# Side-chain swaps in a minibinder for a bacterial oxidase-like domain

The site in question mixes two kinds of chemistry. Leucine, proline and tyrosine side chains offer surface that can be buried away from water, while nearby carboxylates, a lysine and exposed backbone groups need either water or a polar partner. A binder has to accommodate both.

The target is a bacterial pyridoxamine 5'-phosphate oxidase N-terminal domain-containing protein, and the binder is a 94-residue minibinder. Nothing here is measured: structures and outcomes alike are computed predictions.

Target sequence: MSDTQRDAFLDEVRVAVLVIERADKGPLCAPVWYRYADGAFQISMENDSAKAVLLRRAGRASLCVQDESIPYRYVTAEGPIEVEVIGGEVRHELVREMASRYLGDELGRQYADGYPPELEGGALVTLRPRRWRTEMY

Starting binder sequence: SDDDNEISRKQHVKLYDIKKAAAKKMLAAVESGSPDAEKEVKKVFNSFLKQAKEILGAKFIKKNPKKIEFMLKQFVQDLQDNPELVRIVKKLMQ

Here is the predicted structure of the unmutated complex.
Amino acid sequence: MSDTQRDAFLDEVRVAVLVIERADKGPLCAPVWYRYADGAFQISMENDSAKAVLLRRAGRASLCVQDESIPYRYVTAEGPIEVEVIGGEVRHELVREMASRYLGDELGRQYADGYPPELEGGALVTLRPRRWRTEMY
Amino acid sequence: SDDDNEISRKQHVKLYDIKKAAAKKMLAAVESGSPDAEKEVKKVFNSFLKQAKEILGAKFIKKNPKKIEFMLKQFVQDLQDNPELVRIVKKLMQ
């Protein structure tokens, strides 16, 4: 894929598989919602989740997004990880935006109500790709 | 507005708090390696359900089965980092 084709592919609503190394086991593979902007992947999660703990420890991750429809397409990315603790309105609005993108406005608002702005404990994860692998058949 | 069809922000805060407490206890039980881990998870999950019913009220639960189902699915999804725990909780929800 060209960079433009890759970015257009990633801009569609797709579930990514986040792949996080572990010291004594095969990597954790987790399906995640993401937002792709400014050449980076952004992922919301609980700050105390196993994903967040492993990401802080590793400082890097891999990510795969694919479409199994013809033409078959996939994008993989590898790079450093940053984990930012977020809460309050910032966390609530991020969760609402992400959930609305994947579930639609009604169910997305219902999802985000479970993370009201009175609460802390969110994390914003940023993966900045340093290596890409892309294919289109 | 229809108060019987809405969960208040204060109720959402309380539900989040009991959810986090329950998840922490259930995770500890699984990580202990105890042969009684599944029993302990069941005890904690049932206590969580009882507390959630007290927060929401029987009338809300009866009127809003789809919202309850959505909330339970969200709770299970939030456990997805621990597949053994997800398996146990899904079994309890059947």

The binder meets the target through helix 1 (Arg9, His12, Val13, Tyr16 and Lys20), helix 4 (Phe70, Gln74 and Asp78) and the loop residue Asp81. Each variant is built on and compared with the current lead, the best design so far, which at first is the starting design.

## Variant 1: p.Asp81Glu

This swap lengthens an acidic side chain by one methylene. In the binder's loop, Asp81 rests against target Ala50 and Lys51, hydrogen-bonds to their backbone and forms a salt bridge with the lysine.

Once the swap is made, the binder is predicted to grip the target more loosely than the current lead does. Glu81 finds no lasting partner, the binder shifts, and its Gln74 and Asp78 lose their hydrogen bonds to the target. Since the charge is unchanged, the shorter reach of aspartate probably matters. The swap is dropped.

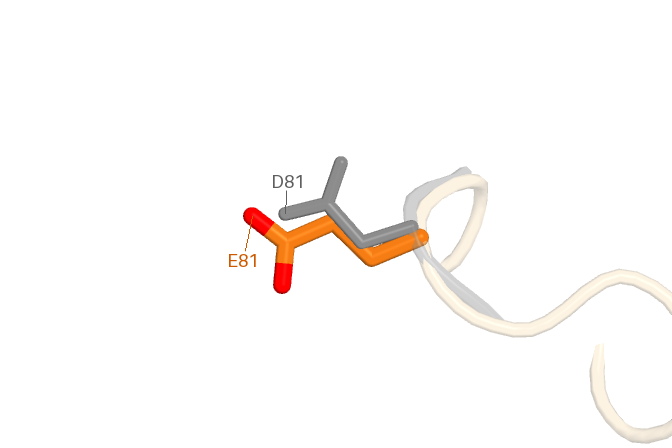
The p.Asp81Glu site, with the old binder laid onto the new pose; the old side chain is gray, the new one orange, and target residues, in close-ups that include them, blue. Throughout, dashed lines are the polar contacts of just the one model drawn; the text counts only contacts that most of the models share.

## Variant 2: p.Phe70Ile

On binder helix 4, a branched aliphatic side chain replaces a ring that lies against target Leu107, Gln110 and Tyr111.

Assuming the binder acquires this swap, the complex is expected to be less stable. Ile70 reaches only target Gln110, and binder Val13 trades target Pro116 for Leu119. Isoleucine is hydrophobic but seems too short to span this patch, so Phe70 stays.

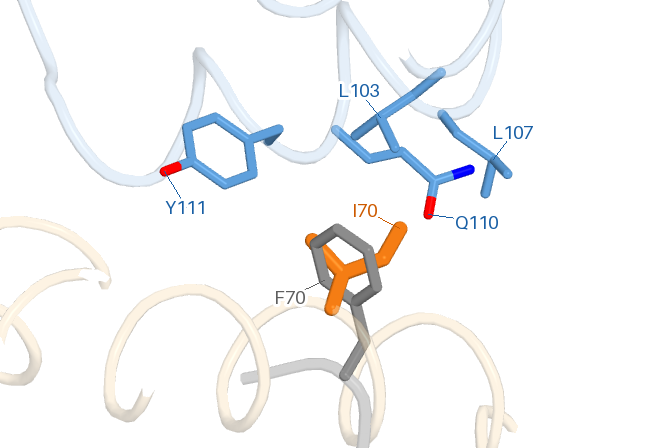
The p.Phe70Ile swap beside target Leu103, Leu107, Gln110 and Tyr111.

## Variant 3: p.Lys19Arg, p.Phe70Trp and p.Asp78Gly

Binder Lys19, on helix 1, only grazes target Tyr115, to which binder Asp78 hydrogen-bonds. Binder Phe70 covers target Leu107, Gln110 and Tyr111.

With these swaps, the modelled binder grips the target worse. In a shifted pose, Arg19 hydrogen-bonds to the backbone of target Gly114, Trp70 lies on target Leu103 and Leu107, and Gly78 has no regular partner. Neither Trp70 nor binder Gln74 packs against target Tyr111. That loss, the missing bond to Tyr115 or glycine's tendency to loosen a helix could each contribute. None of the swaps is kept.

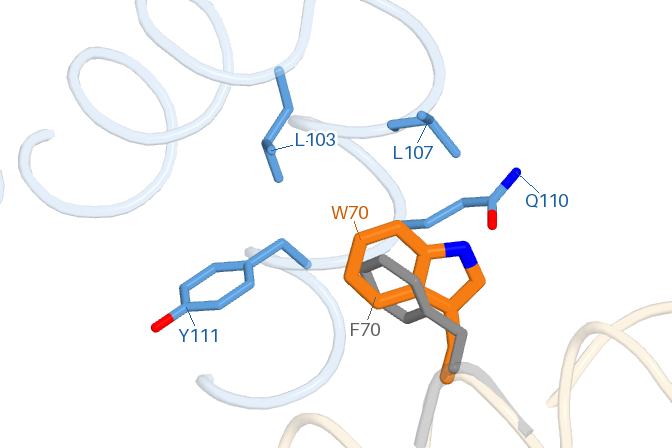
The p.Phe70Trp swap with target Leu103, Leu107, Gln110 and Tyr111.

## Variant 4: p.Asp17Leu

Asp17, on binder helix 1, brushes target Leu119. The swap replaces its carboxylate with a hydrocarbon group of similar shape.

With leucine here, the predicted affinity for the target falls. Leu17 makes no persistent contact, and the binder sits on the target in a different way. The local contacts do not explain the move. Asp17 is retained.

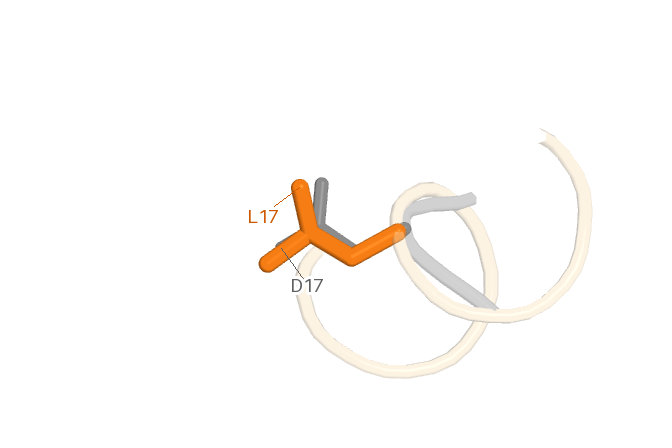
The p.Asp17Leu site, with the old binder superposed on the new pose.

## Variant 5: p.Tyr16Asp

Tyr16, on binder helix 1, nestles among target Glu46, Tyr115 and Leu119 and hydrogen-bonds to Glu46.

Once it becomes aspartate, the binder is expected to hold the target far more loosely than the current lead does. No reliable bound arrangement emerges, so new contacts cannot be assigned. The likely cost is twofold: the ring's packing disappears, and a negative charge arrives near target Glu46. The swap is discarded.

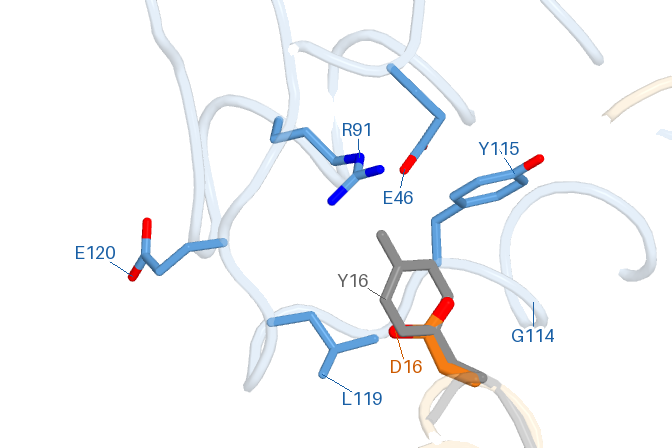
The p.Tyr16Asp variant laid onto the earlier pose, with target Glu46, Arg91, Gly114, Tyr115, Leu119 and Glu120.

## Variant 6: p.Val13Asp

One helical turn earlier, binder Val13 sits against Pro116 and Glu118 in a target loop.

With aspartate in its place, the complex is predicted to be far less stable, and the binder cannot be placed with confidence. A carboxylate here would probably have to shed water against the proline while being repelled by the glutamate. The current lead stands.

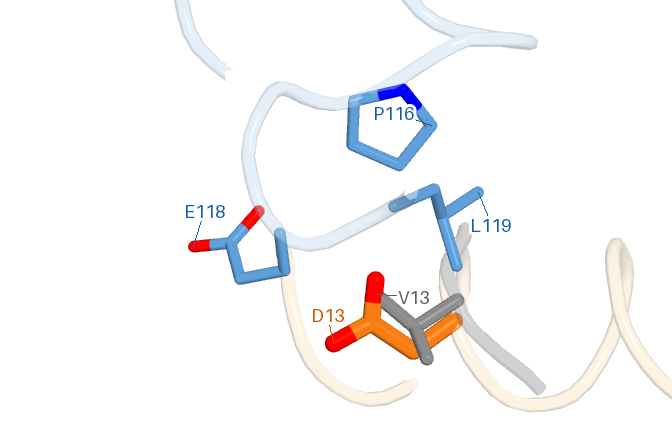
The p.Val13Asp variant laid onto the earlier pose, near target Pro116, Glu118 and Leu119.

## Variant 7: p.Val13Thr

Threonine keeps the branched shape that binder Val13 presents to target Pro116 and Glu118, but exchanges a methyl for a hydroxyl.

With this swap, the binder is computed to grip worse. Thr13 leaves both partners and touches target Leu119 instead. The penalty is smaller than for aspartate, which suggests a nonpolar spot that tolerates a hydroxyl poorly and a negative charge even less. Val13 stays.

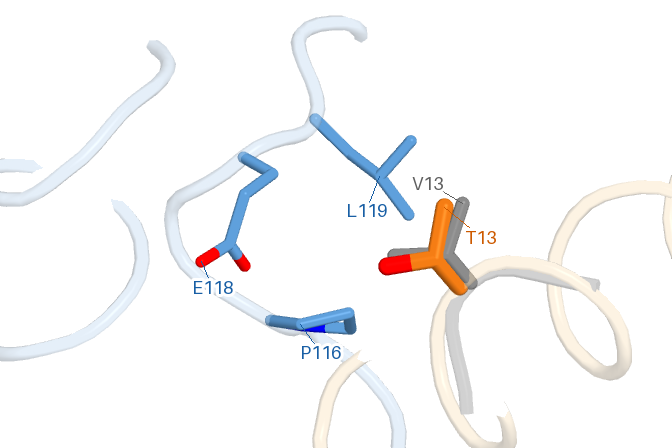
The p.Val13Thr swap beside target Pro116, Glu118 and Leu119.

## Variant 8: p.Val13Asn, p.Phe70Arg and p.Asp78Ile

These swaps alter both contact helices of the binder: Val13 on target Pro116 and Glu118, Phe70 on target Leu107, Gln110 and Tyr111, and Asp78 with its hydrogen bond to target Tyr115.

With all three, the predicted affinity falls steeply, and no trustworthy pose remains. Placing polar groups at two nonpolar contacts while removing a hydrogen bond is a plausible cause, though the effects cannot be separated. The set is dropped.

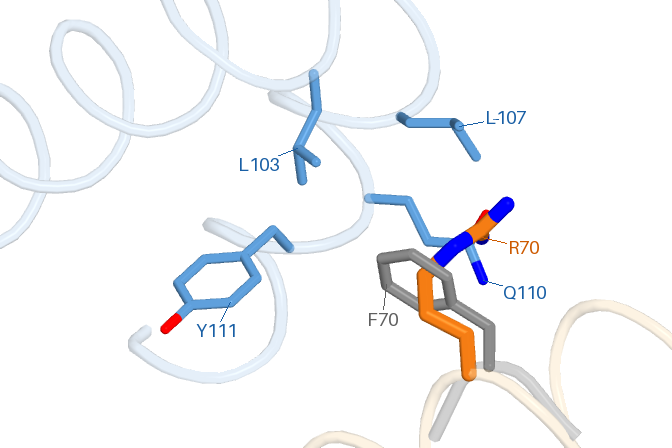
The p.Phe70Arg swap, with the variant laid onto the earlier pose beside target Leu103, Leu107, Gln110 and Tyr111.

## Variant 9: p.Gln74Ile

Gln74, on binder helix 4, leans on target Tyr111 and hydrogen-bonds to its backbone.

Once isoleucine takes its place, the binder is predicted to grip more tightly than the current lead does. Ile74 gives up the hydrogen bond but still packs against Tyr111, and binder Val13 gains contact with target Leu119. A hydrogen bond to the target largely replaces one to water, so nonpolar cover for the tyrosine may be worth more. This variant becomes the current lead.

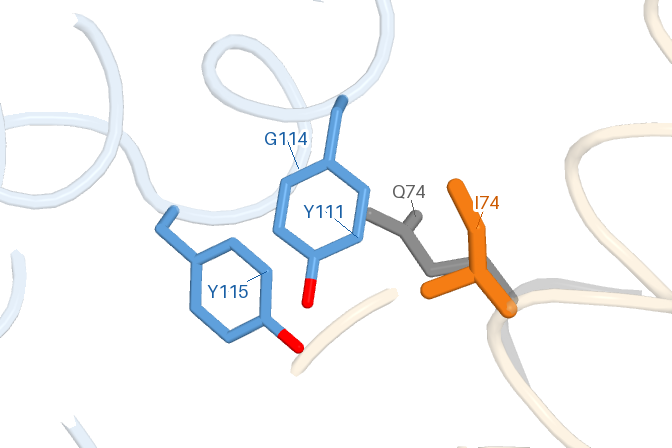
The p.Gln74Ile swap with target Tyr111, Gly114 and Tyr115.

## Variant 10: p.Arg9Tyr, p.Phe70Ser and p.Ile74Met

In the current lead, Arg9 on helix 1 touches target Pro117 and forms a salt bridge with target Glu118. Binder Phe70 spans target Leu103, Leu107, Gln110 and Tyr111, and binder Ile74 meets that same tyrosine.

Assuming the binder acquires these swaps, the modelled complex is far less stable. The binder docks differently, with Tyr9 on target Leu103, Met74 on target Asp113, and Ser70 touching target Pro116 and hydrogen-bonding to the Asp113 backbone. Losing the salt bridge and the large ring together may remove what sets the original orientation. Nothing is carried forward.

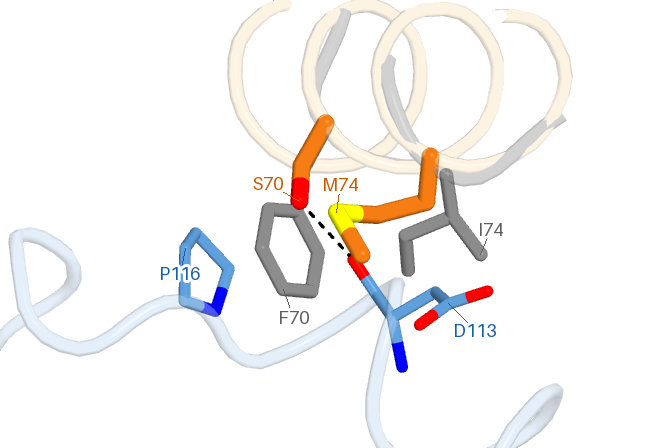
The p.Phe70Ser and p.Ile74Met swaps near target Asp113 and Pro116, with the old binder laid onto the new pose.

## Variant 11: p.Phe70Met

A flexible thioether replaces the binder ring that covers target Leu103, Leu107, Gln110 and Tyr111.

With this swap alone, the binder is predicted to grip far worse. Met70 keeps target Leu107 and Tyr111 but loses Leu103 and Gln110. In this setting, a slender chain apparently cannot replace the broad face of phenylalanine. The current lead is unchanged.

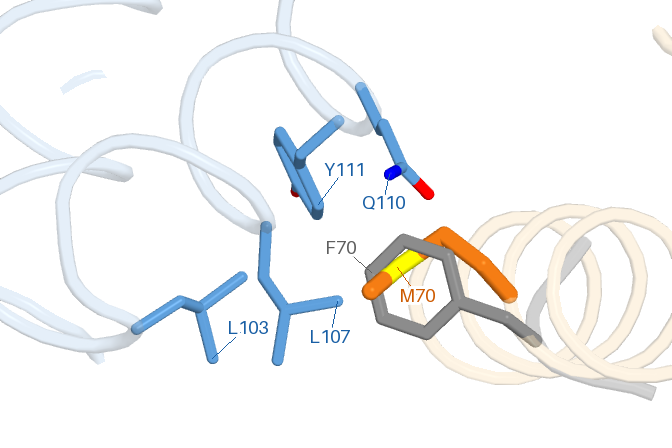
The p.Phe70Met swap beside target Leu103, Leu107, Gln110 and Tyr111.

## Variant 12: p.Phe70Met, p.Lys73Phe and p.Asp78Glu

All three positions lie on binder helix 4. Phe70 covers target Leu103, Leu107, Gln110 and Tyr111, Lys73 has no consistent partner, and Asp78 hydrogen-bonds to target Tyr115.

With these swaps, the predicted affinity rises. Met70 touches target Leu107, Gln110 and Tyr111, Phe73 joins it on Tyr111, and binder Ile74 now also reaches target Tyr115. Glu78 lacks the old hydrogen bond and lies near the like charges of target Glu46 and Asp48.

Because p.Phe70Met alone fares badly, one or both companions must change the balance. The wider nonpolar surface around Phe73 is a plausible explanation, but no variant isolates it. All three swaps enter the current lead.

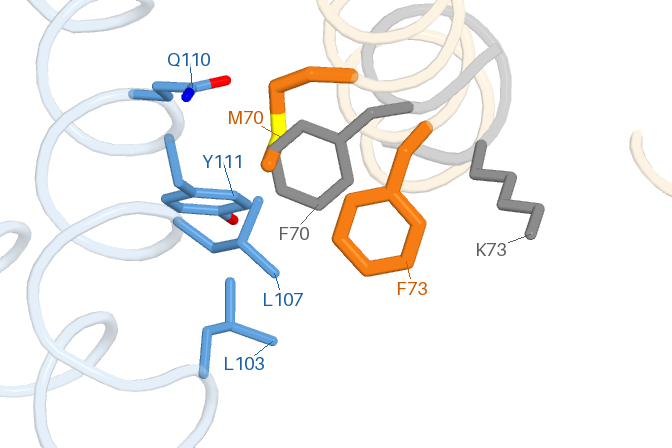
The p.Phe70Met and p.Lys73Phe swaps with target Leu103, Leu107, Gln110 and Tyr111.

## Variant 13: p.Ala21Lys

This swap adds a positive charge to binder helix 1, at a position where alanine does not engage the target.

Once it is made, the binder is expected to grip about as tightly as the current lead does. Lys21 does not engage the target either, which probably explains the indifference. The swap is not adopted.

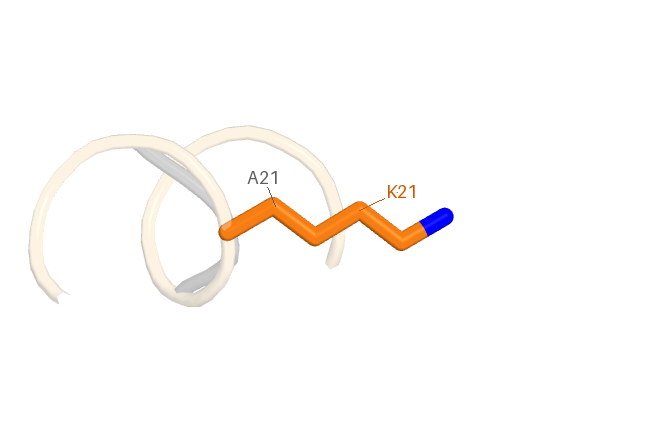
The p.Ala21Lys site, with no target residue near enough to be drawn.

## Variant 14: p.His12Asn, p.Lys25Glu and p.Leu27Arg

On binder helix 1, His12 lies against target Asp113 and Pro116 and hydrogen-bonds to the Asp113 backbone. Binder Lys25 and Leu27 have no sustained contact with the target.

Given these swaps, the complex is predicted to be less stable. Asn12 keeps the histidine's contacts, while Glu25 and Arg27 remain off the interface, so the contacts do not account for the decline. An effect on the binder's own fold is possible. The set is dropped.

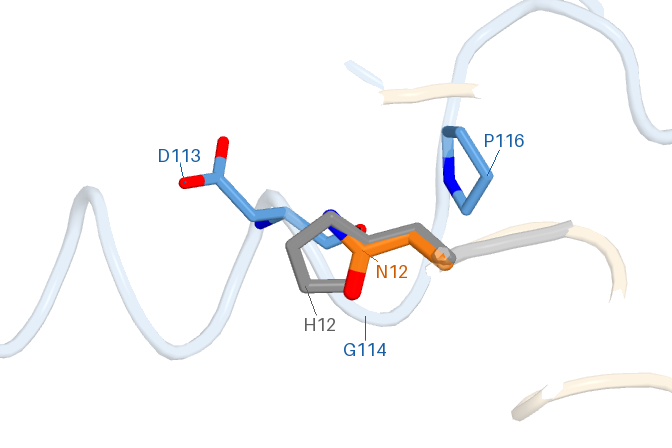
The p.His12Asn swap with target Asp113, Gly114 and Pro116.

## Variant 15: p.Lys20Leu, p.Met70Leu and p.Phe73Tyr

Binder Lys20, on helix 1, forms salt bridges with target Glu46 and Asp48. On helix 4, Met70 touches target Leu107, Gln110 and Tyr111, and Phe73 shares that tyrosine.

With these swaps, the modelled binder grips far worse. Leu20 merely skims target Asp48, Leu70 loses target Leu107, and Tyr73 has no dependable contact. Binder Glu78 gains a hydrogen bond to target Tyr115 and no longer sits close to Asp48, but the lost charge pairing and packing probably outweigh this. The current lead stands.

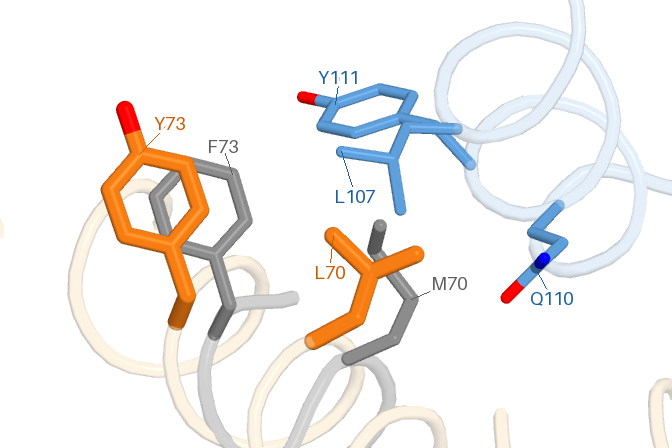
The p.Met70Leu and p.Phe73Tyr swaps beside target Leu107, Gln110 and Tyr111.

## Variant 16: p.His12Asn, p.Met70Trp and p.Glu78Asp

Binder His12 engages target Asp113 and Pro116, Met70 lies on target Leu107, Gln110 and Tyr111, and Glu78 neighbours target Glu46 and Asp48.

With these swaps, the computed affinity falls sharply. In a shifted pose, Asp78 pairs with target Lys51 and hydrogen-bonds to target Tyr115. Binder Lys24 forms a salt bridge with target Asp48, and binder Phe75 and Leu79 reach target Glu46. However, Trp70 comes off the target, binder Phe73 loses target Tyr111, and binder Ile74 loses target Tyr115. The hydrogen bonds from binder positions 12 and 81 to the backbone of target Asp113 and Ala50 also go. The new contacts seem unable to repay these losses, and the set is discarded.

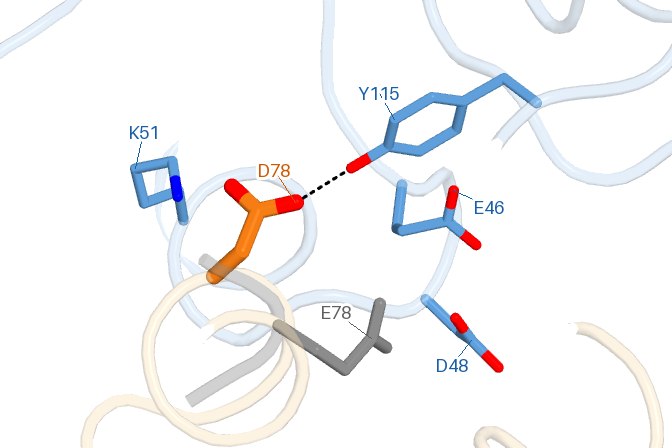
The p.Glu78Asp swap with target Glu46, Asp48, Lys51 and Tyr115.

## The design with p.Phe70Met, p.Lys73Phe, p.Gln74Ile and p.Asp78Glu

The best design overall is variant 12, which inherits Ile74 from variant 9. It is predicted to bind far better than the starting design, and its interface is modelled with confidence.

Final binder sequence: SDDDNEISRKQHVKLYDIKKAAAKKMLAAVESGSPDAEKEVKKVFNSFLKQAKEILGAKFIKKNPKKIEMMLFIFVQELQDNPELVRIVKKLMQ

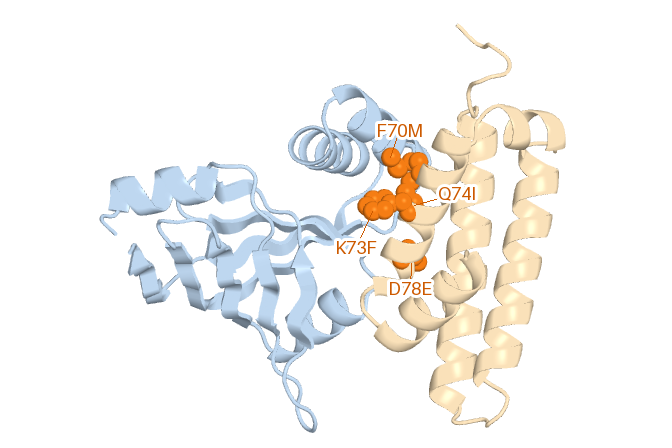
The whole final complex, with the target pale blue, the binder pale orange and the side chains that differ from the start as orange spheres.

## What this target wants from a binder

On binder helix 1, the predictions favor a small nonpolar residue at 13 against target Pro116 and Leu119, and a tyrosine at 16 that packs on target Tyr115 and Leu119 while hydrogen-bonding to Glu46. Around them, Arg9 pairs with target Glu118, Lys20 with target Glu46 and Asp48, and His12 with the backbone of target Asp113, although these three are tested only in combined swaps.

On helix 4, they favor broad nonpolar cover for target Leu107, Tyr111 and Tyr115. Isoleucine suits position 74, and position 70 is served by phenylalanine, or by methionine when Phe73 and Glu78 accompany it. Glu78 sits near like charges, and its own value is unresolved. In the binder loop, the short Asp81 is favored beside target Ala50 and Lys51.

The predictions argue against polar residues at 13, aspartate at 16, leucine at 17, a longer acid at 81, and a smaller side chain at 70 without added packing nearby.